A small helical binder facing an exposed protein surface has a chemical balance to strike: it must bury enough nonpolar area to hold its place while compensating any polar group it removes from water. The surface here, made of loops, strands and helices, belongs to a protein from Alphaproteobacteria annotated as nucleoside-diphosphate kinase. All structures are computed, and each effect on binding is judged from a predicted interface rather than measured.

The target sequence is: MSVAFRREDDDAHKEPEYELPIPVGPNLVTERGLELIAGKEAELKAAMAQARDEEARKKLAREHRYWATQHATAQIAEAPAEGEAGIGSRVTIRRNGRTQSFRIVGHDEADPAAELLAFTAPLARAVMGAMAGELVDFGGQAESVEILSVD

The starting minibinder, of 63 residues, is: MKLTEYDEWEIKKAAKNYTEEEFVKAVYLGDSPATLSKEKLKKIVKKYGKDPEKIIELLKEYQ

Modelled complex:
Amino acid sequence: MSVAFRREDDDAHKEPEYELPIPVGPNLVTERGLELIAGKEAELKAAMAQARDEEARKKLAREHRYWATQHATAQIAEAPAEGEAGIGSRVTIRRNGRTQSFRIVGHDEADPAAELLAFTAPLARAVMGAMAGELVDFGGQAESVEILSVD
Amino acid sequence: MKLTEYDEWEIKKAAKNYTEEEFVKAVYLGDSPATLSKEKLKKIVKKYGKDPEKIIELLKEYQ
Repeated sequence: MSVAFRREDDDAHKEPEYELPIPVGPNLVTERGLELIAGKEAELKAAMAQARDEEARKKLAREHRYWATQHATAQIAEAPAEGEAGIGSRVTIRRNGRTQSFRIVGHDEADPAAELLAFTAPLARAVMGAMAGELVDFGGQAESVEILSVD
Repeated sequence: MKLTEYDEWEIKKAAKNYTEEEFVKAVYLGDSPATLSKEKLKKIVKKYGKDPEKIIELLKEYQ
């Protein structure tokens, strides 16, 4: 069998429009995140069954494949140790003279504009495992973030 | 702090999916180093739009 890159040969001048990236690493989620993933998969499965247009159905199938993968790989994160920041924690910090709060969540539940931060985001990685009263390094600056509370 | 390939990719996806206001909030909260002001980030987004390559370049200069 020759090395056949049918995709490269057939689509040399095309870029995928609807490719949804799958994050590398464990798919750690909250219980709420698992519910959202499962619901999204079910919604897309139903929409695929009702689609009349082949292109619409192909788009739905691509989206459904993503959510089915996320559902199959989801692992509910263990609760963090008491007082330590982890997945599921609500963390309040002081940075640049400002107080900020966010909840650390899985990739698919993340919405940083709504203060839901993926555990892989730089700030979440910086505070992971920290307790109230600690100073952590962030952005190349020592002790630039103060942990005010972890719930 | 260094941006990983996945951090850069998430910035690109945020540019596609968020309004300008949401994008600024998301990048500032999740990816902005302690030394980059929100006001500077907002100014860049206002001037250039949600240009992920510009934002990534900016963030790398602060790291």

Edits always refer to the binder. Each candidate is built on and compared with the current lead, initially the starting design, which has no reliable placement on the target.

The first candidate, p.Tyr6Val/p.Leu29Phe, ranks lower. It removes an aromatic ring from helix 1 and adds one to helix 2, but neither version docks convincingly, so contacts cannot explain the difference.

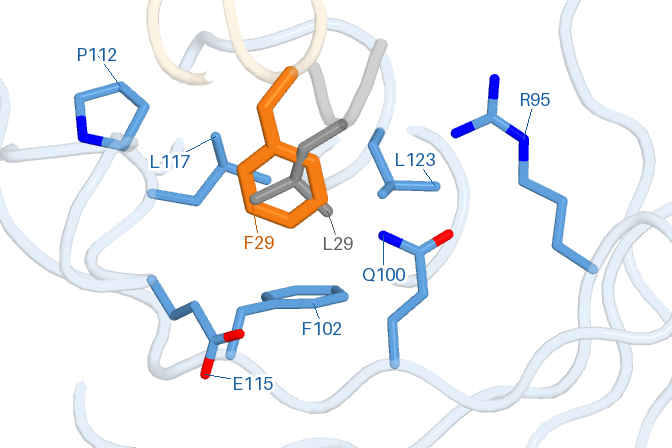
The p.Leu29Phe edit, with the old side chain in gray, the new one in orange, and target residues including Phe102, Pro112 and Leu117 in blue. Each close-up shows one of several predicted models, with close polar atoms joined by dashes; a bond that most other predictions lack is treated as absent in the text.

With p.Glu22Arg/p.Tyr62Gln, predicted binding is weaker. A charge is reversed on helix 2 and a ring is lost near the C terminus, while the binding mode stays undefined.

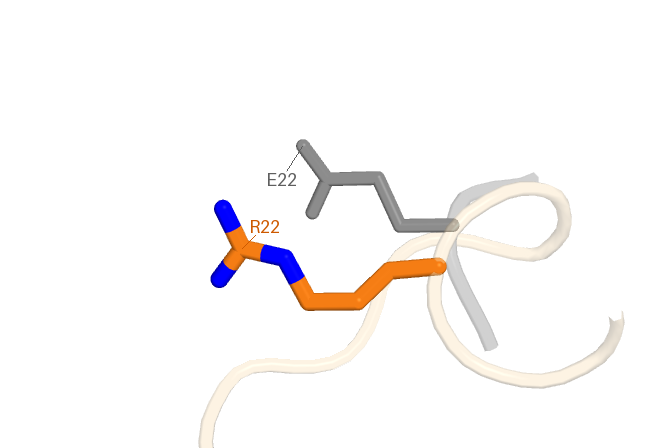
The p.Glu22Arg edit, with the old binder overlaid on the new pose and no target residue close enough to draw.

The combination p.Trp9Ile/p.Glu22Val/p.Leu29Tyr scores below the current lead and finds no settled position. Its β-branched isoleucine and valine may suit helices 1 and 2 poorly, although this is only an inference.

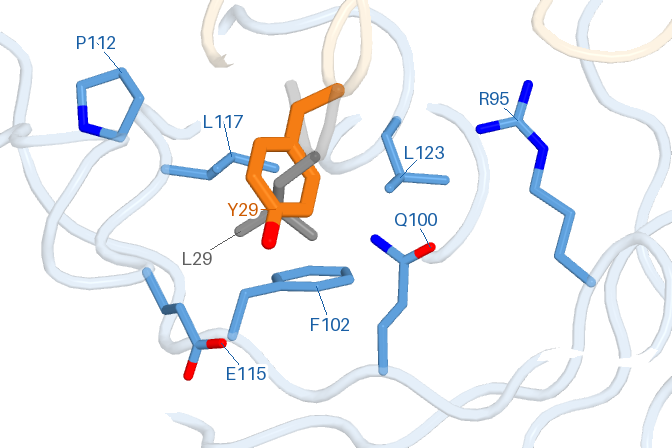
The p.Leu29Tyr edit near target Phe102, Leu117 and Leu123.

Two loop edits, p.Lys2Glu/p.Ser32Leu, are predicted to be damaging. They reverse a charge near the N terminus and exchange a hydroxyl for hydrocarbon, with no identifiable partner for either residue.

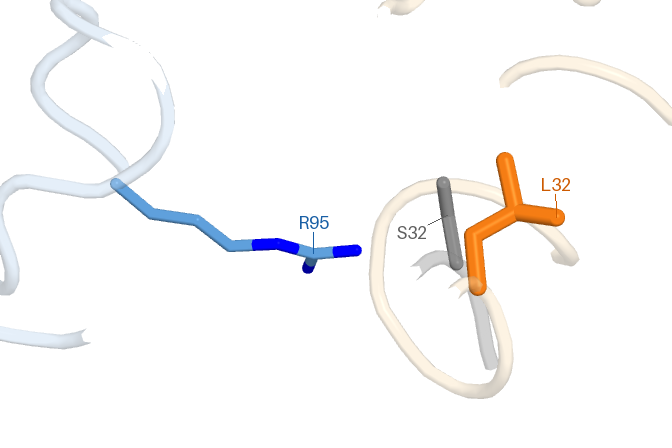
The p.Ser32Leu edit beside target Arg95.

The pair p.Asp7Leu/p.Tyr62Val ranks lower. Aliphatic side chains replace a helix 1 carboxylate and a loop aromatic, and the placement remains too uncertain to say which matters.

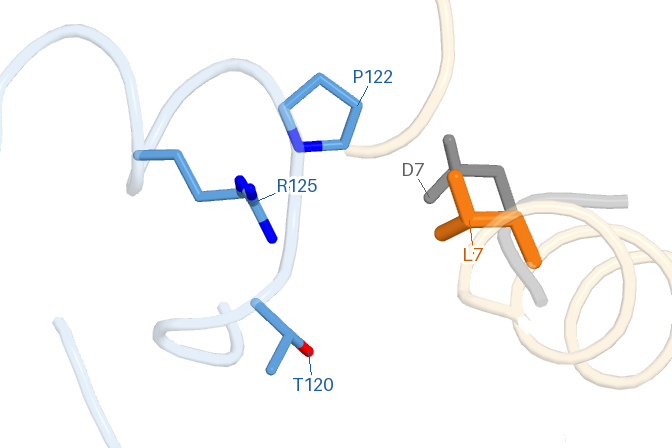
The p.Asp7Leu edit with target Thr120, Pro122 and Arg125.

Predicted binding weakens with p.Asp7Ser/p.Ala26Leu/p.Leu29Trp. Helix 1 loses a charge and helix 2 gains considerable nonpolar bulk, yet no dependable interface forms.

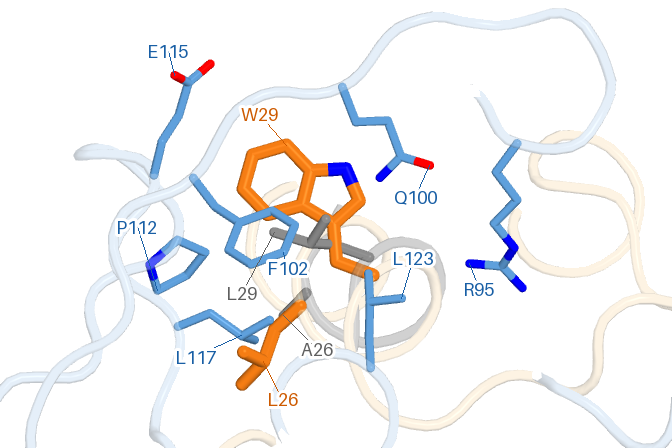
The p.Ala26Leu/p.Leu29Trp edits with target Phe102, Pro112 and Leu117.

The candidate p.Ser32Val/p.Ala34Ile scores below the current lead. Both edits make the loop after helix 2 more hydrophobic without establishing where it sits on the target.

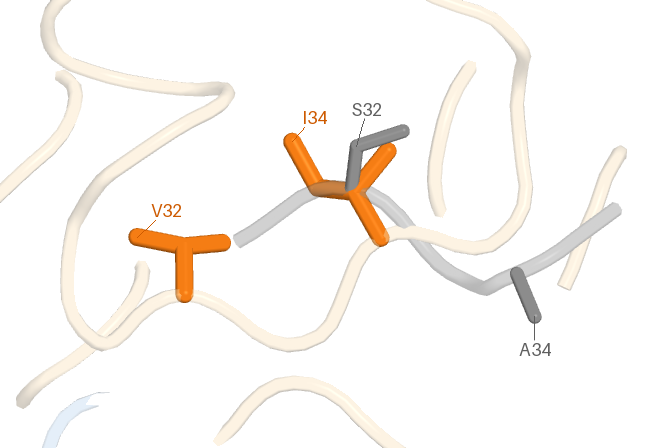
The p.Ser32Val/p.Ala34Ile edits, with the old binder overlaid on the new pose and no target residue within drawing range.

On helix 2, p.Glu22Val/p.Tyr28Leu/p.Leu29Met is predicted to be damaging. The helix gives up two side chains capable of hydrogen bonding, but no trustworthy contacts link that loss to the result.

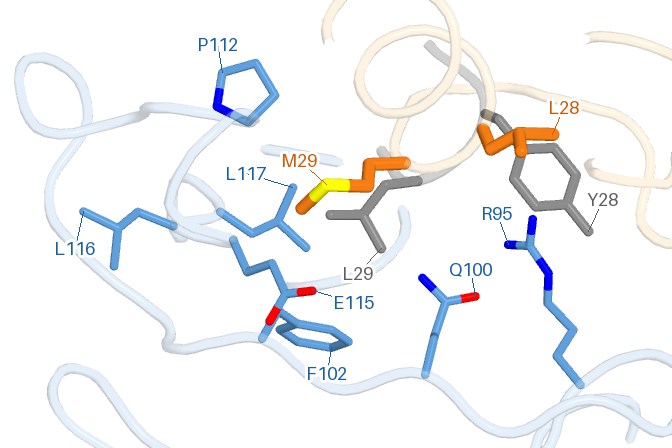
The p.Tyr28Leu/p.Leu29Met edits near target Arg95, Phe102 and Leu117.

With p.Pro33Ala/p.Glu57Lys, the design ranks lower. Removing proline may loosen the loop after helix 2, while helix 4 undergoes a charge reversal; docking remains unresolved.

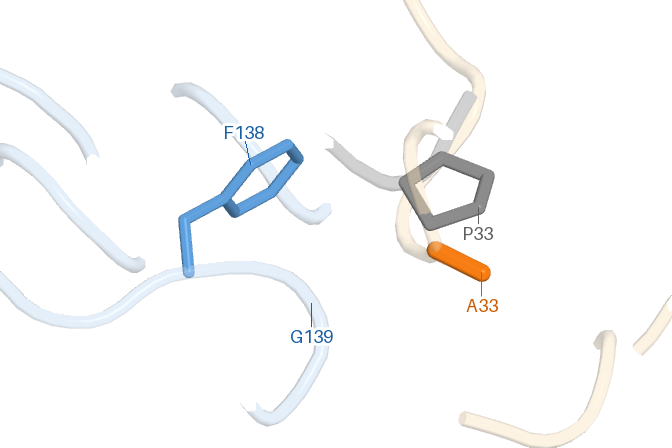
The p.Pro33Ala edit beside target Phe138 and Gly139.

For p.Tyr6Ile/p.Leu29Glu/p.Gly30Glu, predicted binding is weaker. Helix 1 loses a ring and helix 2 acquires adjacent carboxylates, which would be costly to bury, although their position against the target is uncertain.

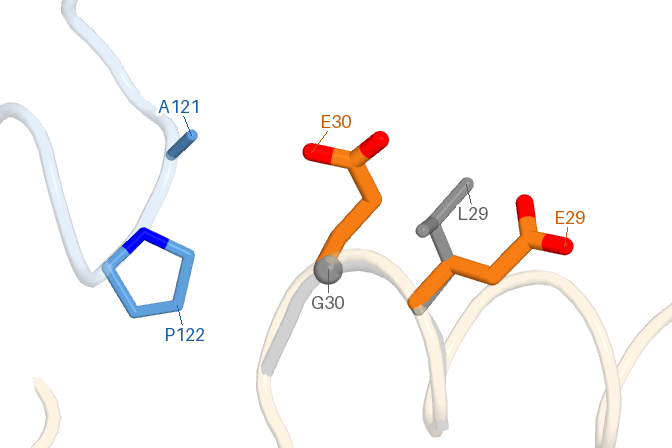
The p.Leu29Glu/p.Gly30Glu edits near target Ala121 and Pro122, with the old binder overlaid on the new pose.

The pair p.Asp31Ser/p.Ser32Pro scores below the current lead. It removes a charge and restricts the backbone where helix 2 ends, without yielding a credible complex.

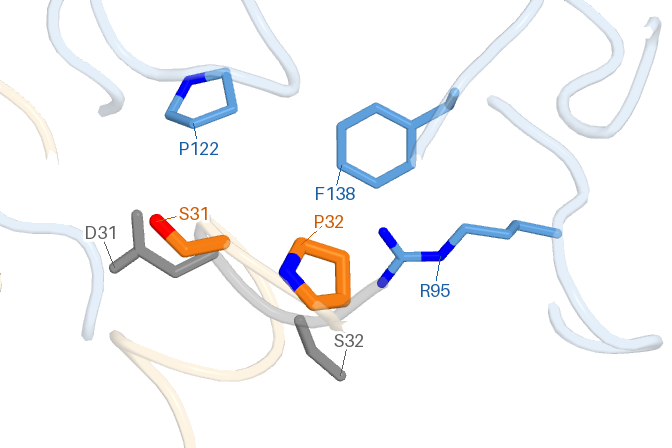
The p.Asp31Ser/p.Ser32Pro edits with target Arg95, Pro122 and Phe138.

Together, p.Lys25Arg/p.Leu29Ala/p.Asp31Val are predicted to be damaging. Helix 2 keeps a positive charge but loses an acid and most of a leucine side chain; no reliable contacts reveal the cause.

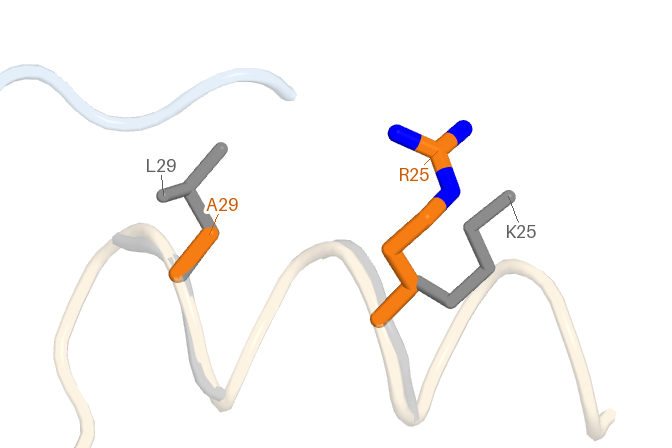
The p.Lys25Arg/p.Leu29Ala edits, with the old binder overlaid on the new pose and no target residue near enough to show.

The candidate p.Tyr18Gln/p.Ala34Phe ranks lower, leaving the starting design as the current lead. Taking a ring from the loop before helix 2 and adding one to the loop after it does not settle the binder's orientation.

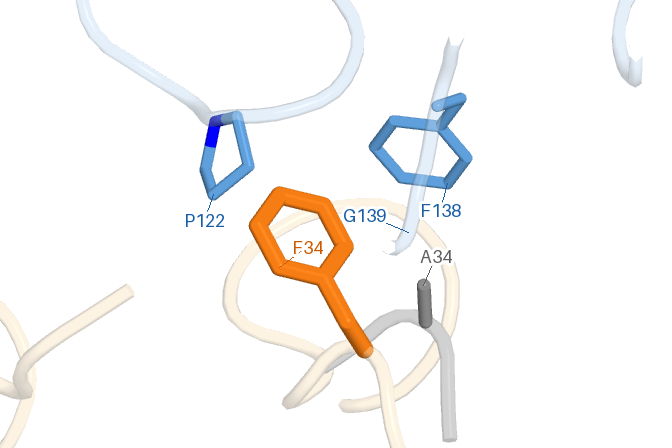
The p.Ala34Phe edit near target Pro122, Phe138 and Gly139, with the old binder overlaid on the new pose.

With p.Trp9Tyr/p.Gly30Gln, the modelled interface improves, and both edits pass into the current lead. The binder now adopts a defined position, with Tyr9 on helix 1 resting against target Leu20 and Gln30 on helix 2 against target Pro112 and Leu117. Glutamine favors a helix more than glycine does and offers methylene groups to these nonpolar neighbors. That is a plausible contribution, but the two edits are not separated here.

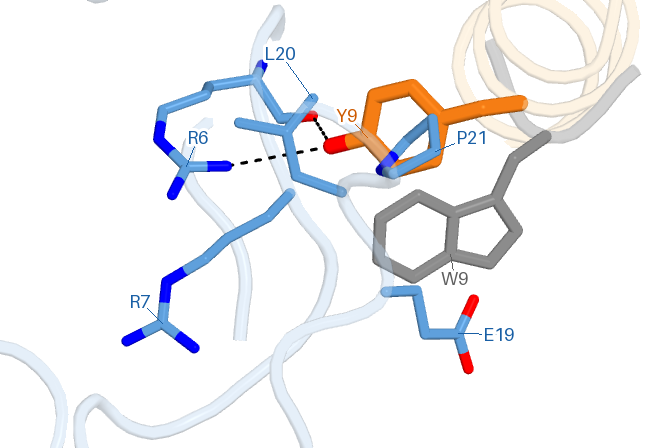
The p.Trp9Tyr edit near target Glu19, Leu20 and Pro21, with the old binder overlaid on the new pose.

The helix 1 pair p.Glu5Met/p.Tyr9Trp scores below the current lead and is set aside. Binder position 5 has no persistent partner as either residue. Trp9 keeps the contact with target Leu20 and extends to target Pro21. Elsewhere, binder Lys25 gains a hydrogen bond to the backbone of target Ala113, and binder Leu29 reaches target Leu123. These gains do not explain the decline, and show that a longer list of contacts need not mean stronger predicted binding.

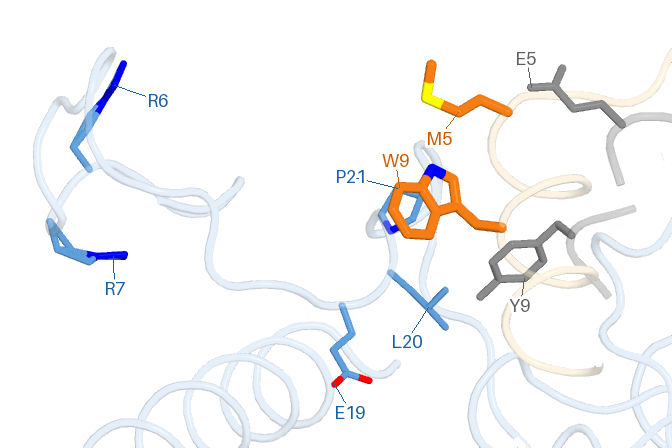
The p.Glu5Met/p.Tyr9Trp edits with target Arg6, Arg7, Leu20 and Pro21.

For p.Thr4Trp/p.Leu29Phe, predicted binding is far weaker, and neither edit is kept. Binder Thr4 is a loop residue with no consistent target contact, whereas Leu29 nestles among target Gln100, Phe102, Pro112, Glu115 and Leu117 and hydrogen-bonds through its backbone to target Arg95. After the edits, the binder can no longer be placed with confidence. A rigid ring may fit poorly in the space that leucine fills, although the added tryptophan could also be responsible.

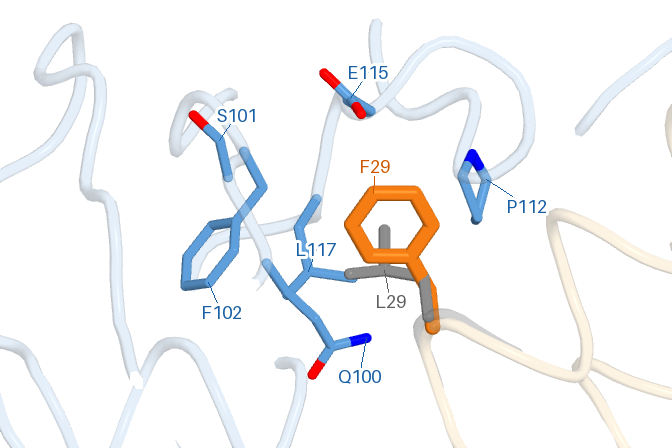
The p.Leu29Phe edit among target Gln100, Phe102, Pro112 and Leu117, with the variant overlaid on the earlier pose.

The candidate p.Asn17Lys/p.Ala34Thr ranks far higher and becomes the current lead. On helix 1, Asn17 only grazes target Val3 and Arg6, and Lys17 makes similarly slight contact with target Ala110 and Asp111, where the acid may attract its positive charge. In the loop, Ala34 lies against target Arg98 and hydrogen-bonds through its backbone to target Asn96. Thr34 instead fits against target Asn96 and Ser144 and hydrogen-bonds to the serine, a reasonable setting for a small polar residue.

The changes extend beyond the edited sites. Binder Tyr18 gains packing against target Pro112 and a hydrogen bond to the backbone of target Ala113, binder Leu29 meets target Leu123, and binder Tyr9 leaves target Leu20. The large gain may therefore reflect a broader reseating, and cannot be assigned to either edit alone.

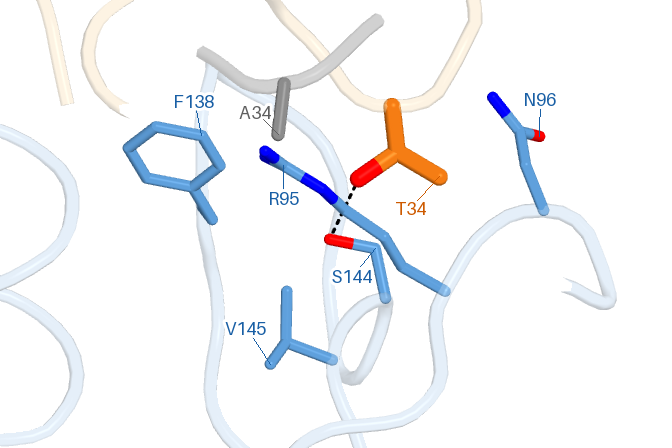
The p.Ala34Thr edit near target Asn96, Phe138 and Ser144, with the old binder overlaid on the new pose.

With p.Lys25Thr/p.Ala26Lys, the modelled interface deteriorates sharply, so the current lead stands. Before the edits, Lys25 on helix 2 merely brushes target Ala113, while Ala26 sits against target Pro112 and Ala113; afterwards, no convincing binding mode remains. A long, charged side chain probably cannot occupy the space of that methyl group, though threonine may also weaken the helix.

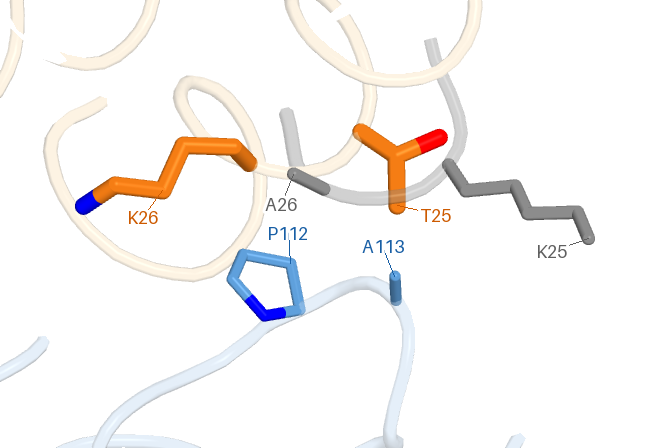
The p.Lys25Thr/p.Ala26Lys edits beside target Pro112 and Ala113.

The combination p.Asp31Phe/p.Thr34Ala/p.Thr35Gly is predicted to be advantageous and is carried forward. At the end of helix 2, Asp31 makes only glancing contact with target Pro122 and Phe138, whereas Phe31 rests on Pro122, whose nonpolar ring suits an aromatic partner. Returning binder position 34 to alanine trades its contacts with target Asn96 and Ser144 for a backbone hydrogen bond to target Gln141. Thr35 leans on that glutamine, while its replacement, Gly35, bonds through its backbone to target Asn96, perhaps helped by glycine's conformational freedom.

Binder Tyr28 also gains packing against target Arg95 and a hydrogen bond to target Asn96, and binder Leu29 exchanges target Leu123 for Pro112. Binder Tyr18 loses its hydrogen bond to target Ala113, and binder Pro33 leaves target Gly139. The predicted benefit belongs to the three edits jointly.

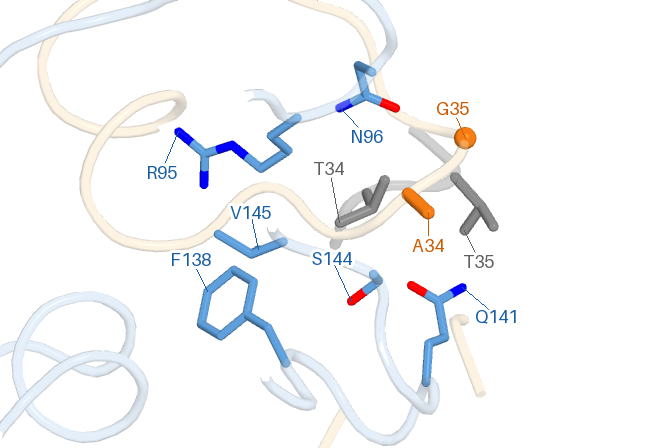
The p.Thr34Ala/p.Thr35Gly edits with target Asn96, Gln141 and Ser144.

This candidate is the best of the series, ranking far above the start with a confidently predicted interface. Its net edits are p.Trp9Tyr/p.Asn17Lys/p.Gly30Gln/p.Asp31Phe/p.Thr35Gly.

The final sequence is: MKLTEYDEYEIKKAAKKYTEEEFVKAVYLQFSPAGLSKEKLKKIVKKYGKDPEKIIELLKEYQ

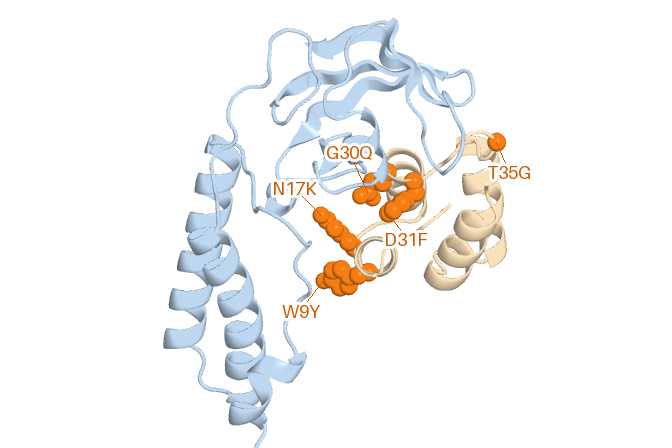
The whole final complex, with the target in pale blue, the binder in pale orange and side chains that differ from the start as orange spheres.

The predictions favor a binder centered on a closely fitting helix 2. Leucine at position 29 sits among target Phe102, Pro112, Glu115 and Leu117, and a small alanine at 26 meets target Pro112 and Ala113. Glutamine at 30 covers target Pro112, Leu117 and Ala121 and shares a backbone-to-backbone hydrogen bond with target Leu123. Aromatics flank this center, with Tyr28 engaging target Arg95 and Asn96, and Phe31 target Pro122. The following loop, positions 32 to 36, offers its backbone to target Arg95, Asn96 and Gln141, a role compatible with small residues at 34 and 35.

At the margins, the favored design uses tyrosines and complementary charges. Binder Tyr6 lies along target Pro21, Ile22 and Pro23 and hydrogen-bonds to target His107, Tyr9 meets target Pro21, and Tyr18 bonds to target Asp111. Binder Asp7 and Glu39 form salt bridges with target Arg125 and Arg98, respectively. The predictions argue most strongly against an aromatic ring at binder position 29 and a long, charged residue at 26, although both cautions rest on candidates carrying more than one edit.